A surface that mixes methionines and alanines with aspartates and glutamates poses a double problem for a binder: nonpolar side chains are best covered, yet covering them risks stripping water from the neighbouring charges. The largely helical site considered here, on a DUF6894 domain-containing protein from Methylobacterium, is such a surface, and the binder is a nanobody.

Target sequence: MPRFFIDSNDDEFHLRDEEGQEFPDAMAARDAAMMMLPDMAREKIPDGDSRRFCVTVRDQSGTTLYTADLILKGEWKHVGSPSR

Starting nanobody: QVKLEESGGGSVQAGGSLRLSCAASGHIDDDVIYGWFRQVPGKEREGVARIRSIDGKTWYADSVRDRFTISQDNAKNTVYLQMNSLKLEDTAIYYCTLLQRKRGRGYIYEYVWGQGTQVTVSS

Here is the predicted structure of the unmutated complex.
Amino acid sequence: MPRFFIDSNDDEFHLRDEEGQEFPDAMAARDAAMMMLPDMAREKIPDGDSRRFCVTVRDQSGTTLYTADLILKGEWKHVGSPSR
Amino acid sequence: QVKLEESGGGSVQAGGSLRLSCAASGHIDDDVIYGWFRQVPGKEREGVARIRSIDGKTWYADSVRDRFTISQDNAKNTVYLQMNSLKLEDTAIYYCTLLQRKRGRGYIYEYVWGQGTQVTVSS
């Protein structure tokens, strides 16, 4: 089975996967990467108003095959912050 | 440790049907992906069908769409593959898989594989 590498970033911690994992195909690797996004979001929300969660699938040659982003953008409406 | 046991394989004439079962044992998370892959001897494994346990959403390879149906019984941690209108080219070893979060390893997900069950379609 071919080997793929899944990198992740939650705006605080960036992990480059140097070990990799064997998957039967790129779709299986993509599914494994996509399942990480809800977990990363659950652990970090509601910390802060802006955050980007990103996963990247690379093959053994280092080529990026798939990338996915989950973006949080929150804002207070009207002038000033709640603390004012 | 998670283990998968397939059953229901066997021989059938073309046009017939088989139902595969896969029982998962050990700690199974609520949100996992069960799947079926198959392999013809001398060829690479190929994805057949998968189902996400938490919402029941399914995916099928084009070669089996409308003939195969994946389903689950989450109370029993069991997944099924109903195989109808079987063709000679469906002859393969069928593998059950489970994708879930690796315990104690951050957000990392990994596949667990069953031992496989033989399906043979003859004319």

Numbering runs sequentially along each chain, without an antibody scheme. All structures and binding changes are computational predictions, not measurements. Each round mutates the incumbent, the best design so far, and is judged against it.

In the first round, I33V/Y111N leaves the binder's predicted hold far looser. Binder I33, in CDR1, lies against target D31 and M35, while CDR3 Y111 rests on target F23 and A28 and hydrogen-bonds to the A28 backbone. Both replacements are smaller and may cover less surface, but the variant has no reliable pose and neither mutation can be singled out.

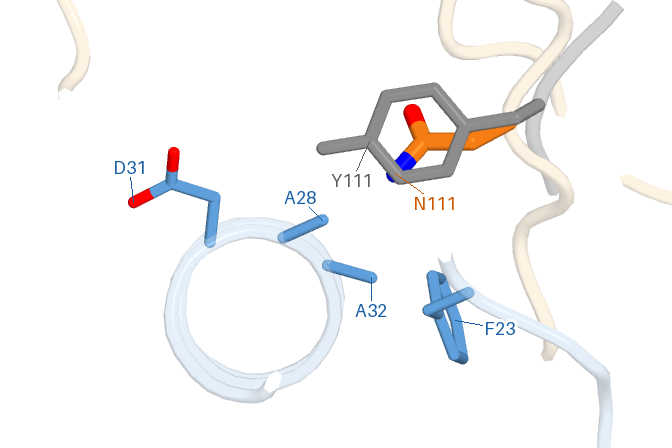
Y111N beside target F23, A28, D31 and A32, with the old side chain gray, the new one orange and target residues blue. Dashes in these pictures mark polar contacts in a single prediction; the discussion ignores those that don't recur across predictions.

The model suggests that R50S/L99F leaves affinity much lower than before. Binder R50, in CDR2, forms a salt bridge with target D31, and CDR3 L99 sits against target D31 and A32. Serine gives up the charge and phenylalanine may crowd the helix, although no dependable pose emerges to test either idea.

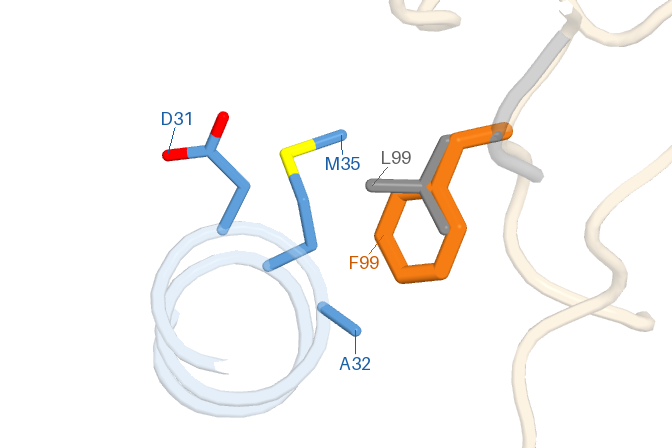
L99F, overlaid on the earlier design's pose, near target D31, A32 and M35.

The R50I variant's modelled hold is far looser, and its placement is uncertain. This single mutation isolates the binder's arginine. Although R50 lies near the like charge of target R30, its salt bridge to target D31 apparently outweighs that repulsion, and isoleucine offers the carboxylate no partner.

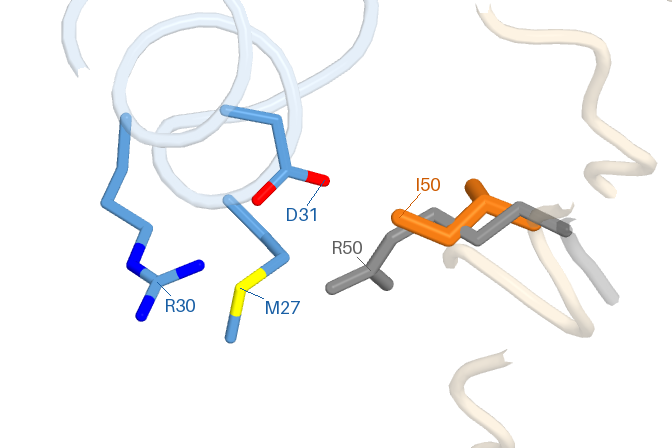
R50I with target M27, R30 and D31.

The R101K/Y109Q variant is predicted to be a much worse binder, with no settled pose. In the incumbent's CDR3, R101 pairs with target D39. Binder Y109 lies across target A32, M35, M36 and D39, hydrogen-bonding to D39 and making a backbone hydrogen bond with target Q21. Lysine keeps the charge whereas glutamine sacrifices the ring, but their effects are confounded.

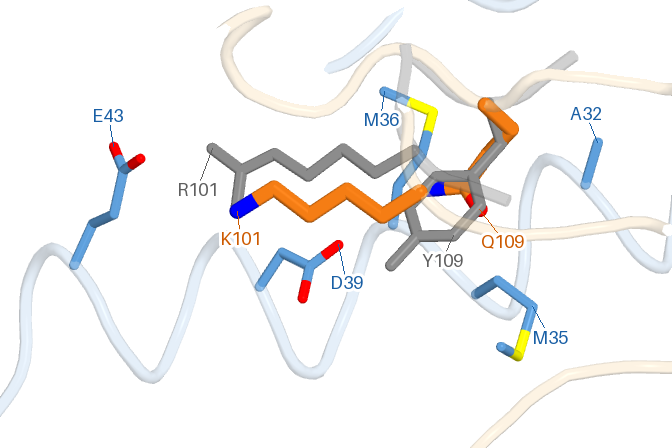
Y109Q and R101K with target A32, M35, M36, D39 and E43.

Y107F/Y109M reduces predicted binding. CDR3 Y107 covers target M36, D39, M40 and E43 and hydrogen-bonds to E43. Both replacements remain hydrophobic but lack a hydroxyl, which hints that nonpolar bulk alone is insufficient beside these acids. The new contacts cannot be read with confidence.

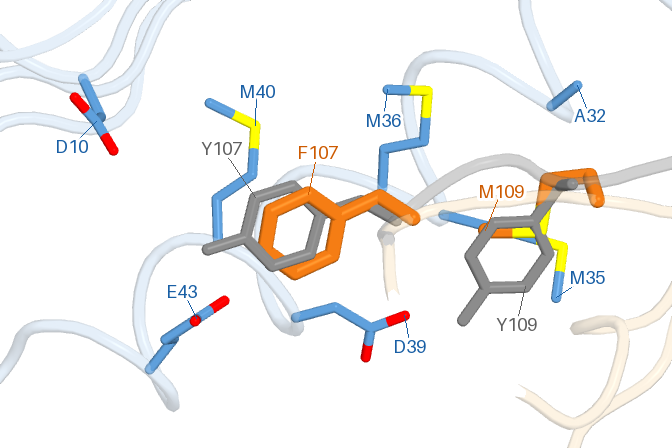
Y109M and Y107F among target D10, A32, M35, M36, D39, M40 and E43.

With Y111K, the modelled complex seems far more loosely bound and has no well-defined arrangement. Lysine brings a charge to where the binder's ring meets target F23 and A28, and a plausible cost is desolvating it against that nonpolar patch.

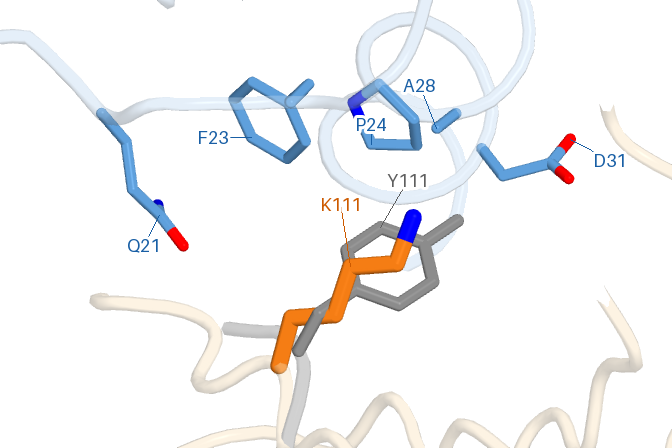
Y111K, superimposed on the earlier design's pose, near target Q21, F23, P24, A28 and D31.

I33L/I108P/E110K leaves the predicted hold much looser, without a trustworthy pose. Leucine reshapes the binder's contact with target D31 and M35, while CDR3 I108 and E110 only graze target Q21. They flank binder Y109, however, so proline's backbone constraint or the charge reversal could disturb it. The round does not separate these possibilities.

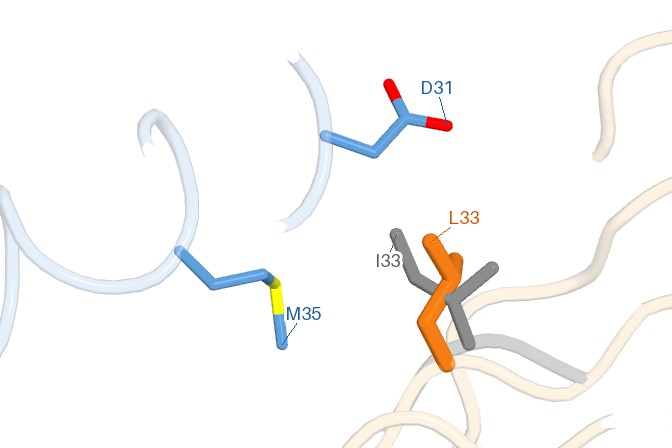
I33L beside target D31 and M35.

The model suggests that R105G raises affinity, and this variant becomes the incumbent. Neither arginine nor glycine at this CDR3 position touches the target consistently, so contacts do not explain the gain. Glycine may let the loop adopt a more favourable backbone shape.

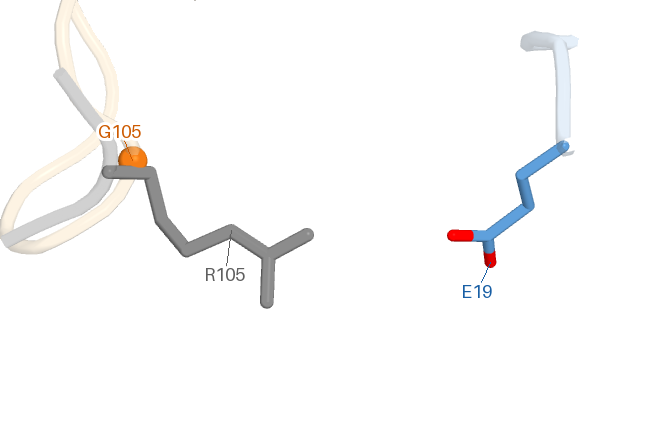
R105G with target E19.

The D31A/Y109I/Y111K variant's computed hold is far looser, with no reliable placement. The binder's own D31, in CDR1, only brushes target M35, but the other mutations remove the rings lying on target M35 and M36 and on target F23 and A28. Y111K is already damaging alone, so little can be learned about the alanine.

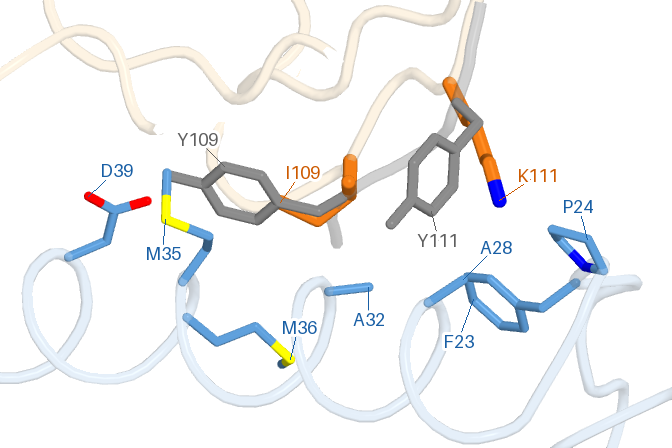
Y109I and Y111K, overlaid on the earlier design's pose, with target F23, P24, A28, A32, M35, M36 and D39.

The R101K/Y107G/Y111W variant is expected to be a much worse binder. Glycine deletes the side chain covering target M36 and M40, lysine alters the geometry available for pairing with target D39, and tryptophan needs more room beside target F23. Any of these could contribute, and the pose is too uncertain to choose among them.

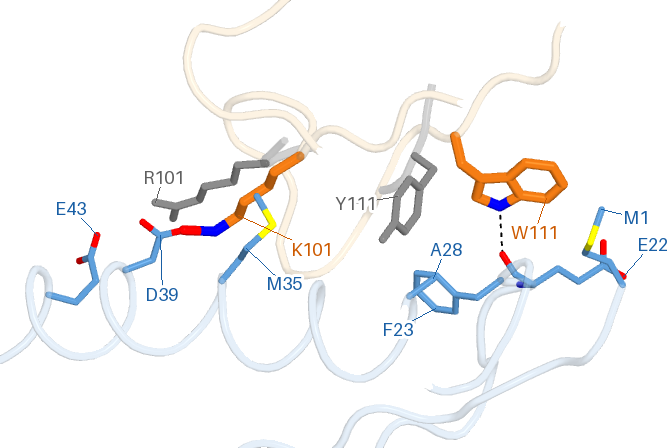
Y111W and R101K with target M1, E22, F23, A28, M35, D39 and E43.

V32T/Y107R/Y109R sharply reduces predicted binding and yields no convincing pose. Binder V32, in CDR1, has no persistent target contact, which directs suspicion to the tyrosines. Arginines might seem suited to target D39 and E43, but they probably substitute poorly for rings over the adjoining methionines.

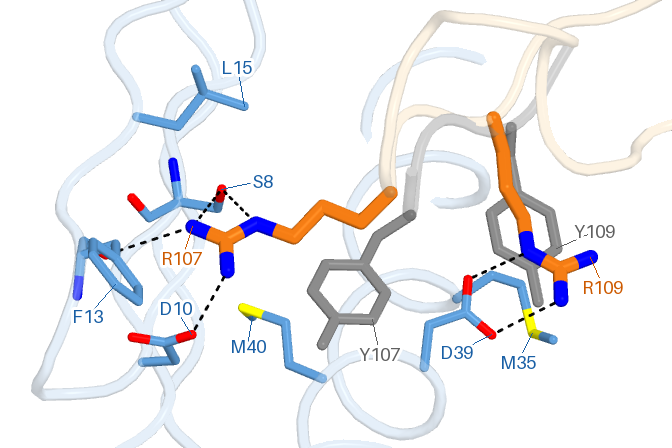
Y107R and Y109R with target S8, D10, F13, L15, M35, D39 and M40.

With D31S/L99A, the modelled complex seems far more loosely bound, its geometry unresolved. Serine replaces the binder's marginal contact with target M35, and alanine shortens the side chain resting on target D31 and A32. A gap at binder position 99 is a reasonable explanation, though untested in isolation.

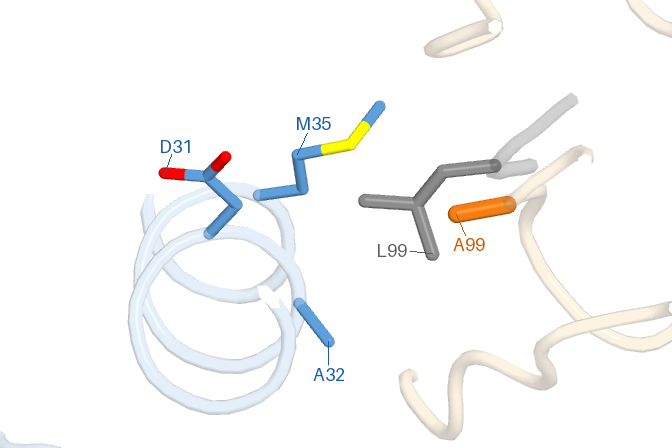
L99A near target D31, A32 and M35.

R52L/E110S leaves the predicted hold tighter, and both mutations are carried forward. CDR2 R52 skims target M35, whereas the leucine makes no steady contact; binder S110, like the glutamate before it, just reaches target Q21. Binder Y107 even loses its hydrogen bond to target E43. The contacts do not account for the improvement, although shedding poorly paired charges at the rim may help.

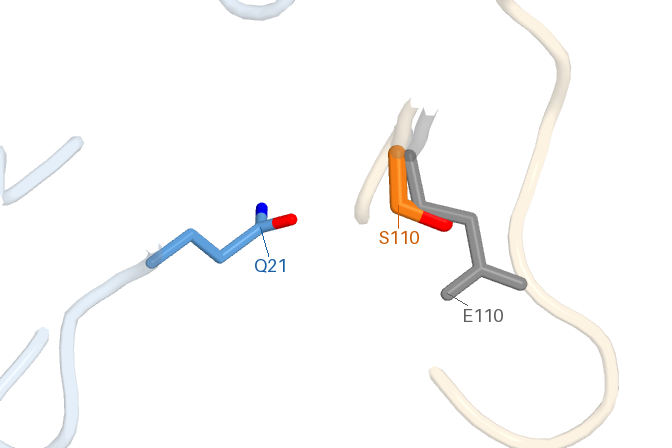
E110S next to target Q21.

The model suggests that Y109V leaves affinity far lower, with no credible pose. This mutation isolates the binder tyrosine spanning target A32, M35, M36 and D39. Valine can neither cover that stretch nor donate a side-chain hydrogen bond to D39. The glutamine, methionine, isoleucine and arginine variants are consistent with a need for ring and hydroxyl together.

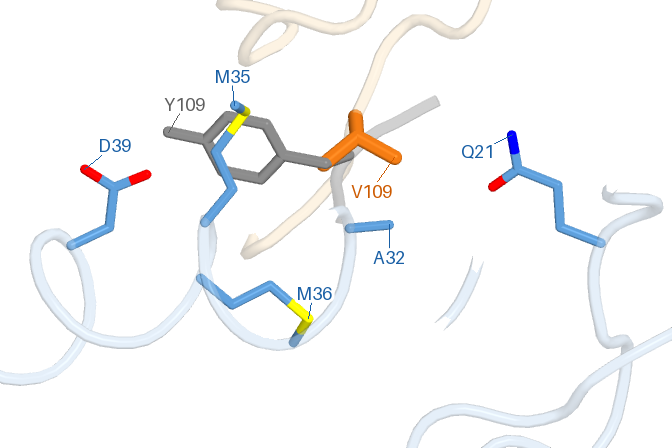
Y109V with target Q21, A32, M35, M36 and D39.

The D31K/I108V/Y111M variant's predicted hold is firmer, making it the incumbent. Where the binder's aspartate only brushed target M35, K31 lies against it, hydrogen-bonds to its backbone and forms a salt bridge with target D39. Binder V108 remains marginal at target Q21, and M111 trades the tyrosine's contacts with target F23 and A28 for one with P24. Elsewhere, binder R50 now meets target M27, binder L52 meets target M35, and binder R101 gains a salt bridge to target E43. Charge complementarity at K31 is an attractive explanation, but no variant isolates it.

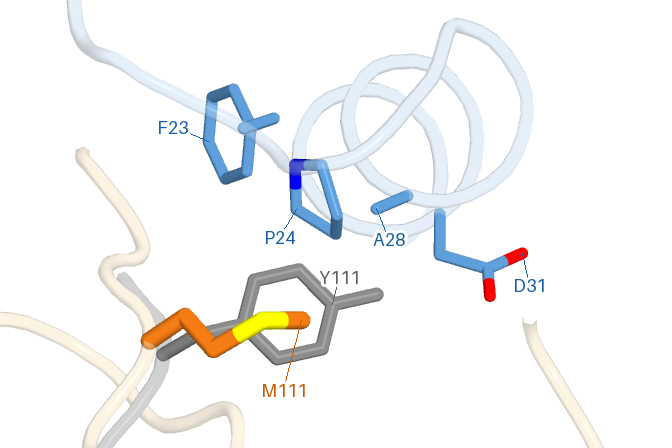
Y111M beside target F23, P24, A28 and D31.

The R50L variant is predicted to be a much worse binder and cannot be placed with confidence. Leucine could in principle suit target M27, which the binder's arginine now touches, but it forfeits the salt bridge to target D31. Together with the isoleucine and serine results, this points to the charge pair as what matters.

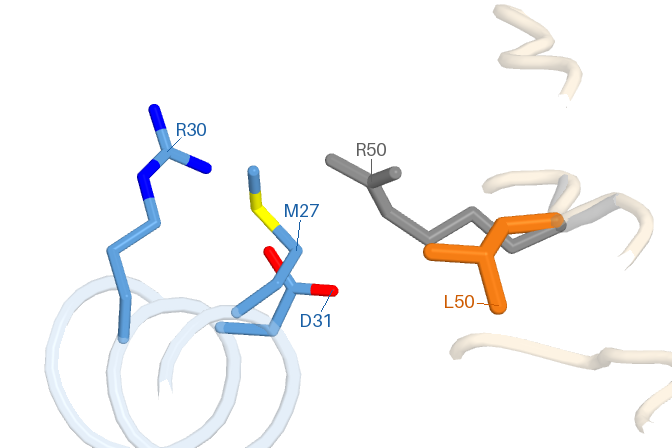
R50L, superimposed on the earlier design's pose, with target M27, R30 and D31.

I33L/L52M/S110T improves predicted binding and is retained. Each replacement keeps its predecessor's partners: binder L33 lies on target D31 and M35, binder M52 on target M35, and binder T110 barely reaches target Q21. Binder Y107 gains packing and a hydrogen bond with target D10, while binder K31 no longer packs against target M35, nor binder M111 against target P24. A subtly better fit is plausible, without credit to any one mutation. The presence of I33L suggests that the earlier I33L/I108P/E110K loss arose from its companions or its context.

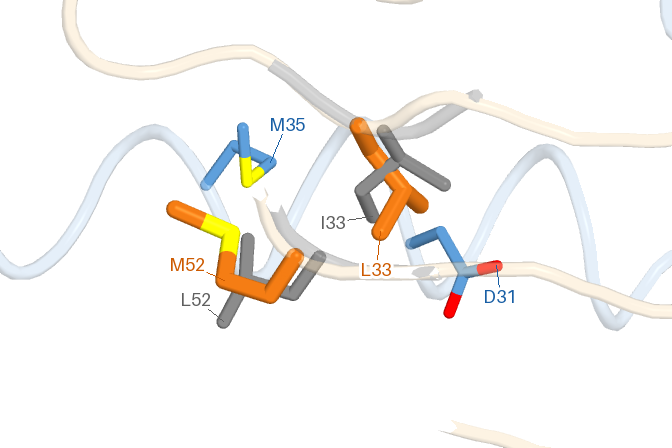
I33L and L52M against target D31 and M35.

This variant is the best overall. It carries D31K/I33L/R52M/R105G/I108V/E110T/Y111M relative to the start and is predicted to bind far better, through a confidently modelled interface.

Final nanobody: QVKLEESGGGSVQAGGSLRLSCAASGHIDDKVLYGWFRQVPGKEREGVARIMSIDGKTWYADSVRDRFTISQDNAKNTVYLQMNSLKLEDTAIYYCTLLQRKRGGGYVYTMVWGQGTQVTVSS

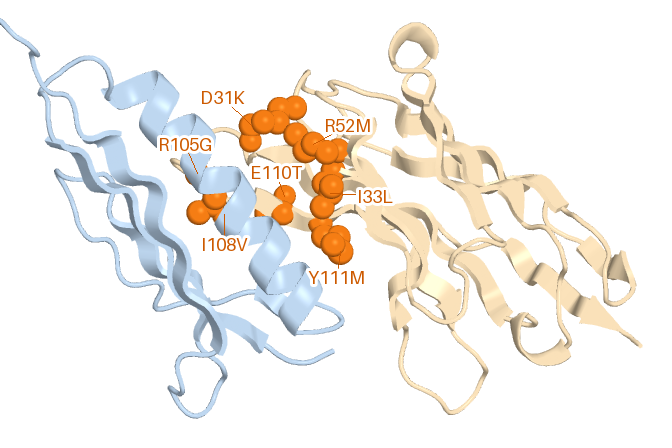
The whole final complex, with the target pale blue, the binder pale orange and side chains that differ from the start as orange spheres.

The predictions favour a binder that covers the target's methionines while giving its acids polar partners. The firmest evidence supports arginine at binder position 50, paired with target D31, and tyrosine at 109, lying over target A32, M35 and M36 and bonding to D39. Combined mutations lend weaker support to binder Y107, which covers target M36 and M40 and, in the final model, hydrogen-bonds to target D10 and E43. The same holds for binder R101 and K31 facing target D39, with R101 also reaching E43.

Around these, the predictions favour medium-sized hydrophobic side chains: binder L33 and M52 on target M35, and binder L99 on target D31 and A32. Framework F37 and W113 rest on target P24 but are untested. Glycine is preferred to arginine at binder position 105, small neutral residues are accommodated at 110, and position 111 accepts methionine as well as tyrosine. The changes to avoid are an uncharged residue at binder position 50, loss of the tyrosine at 109, lysine at 111 and, more tentatively, replacing Y107 or resizing L99.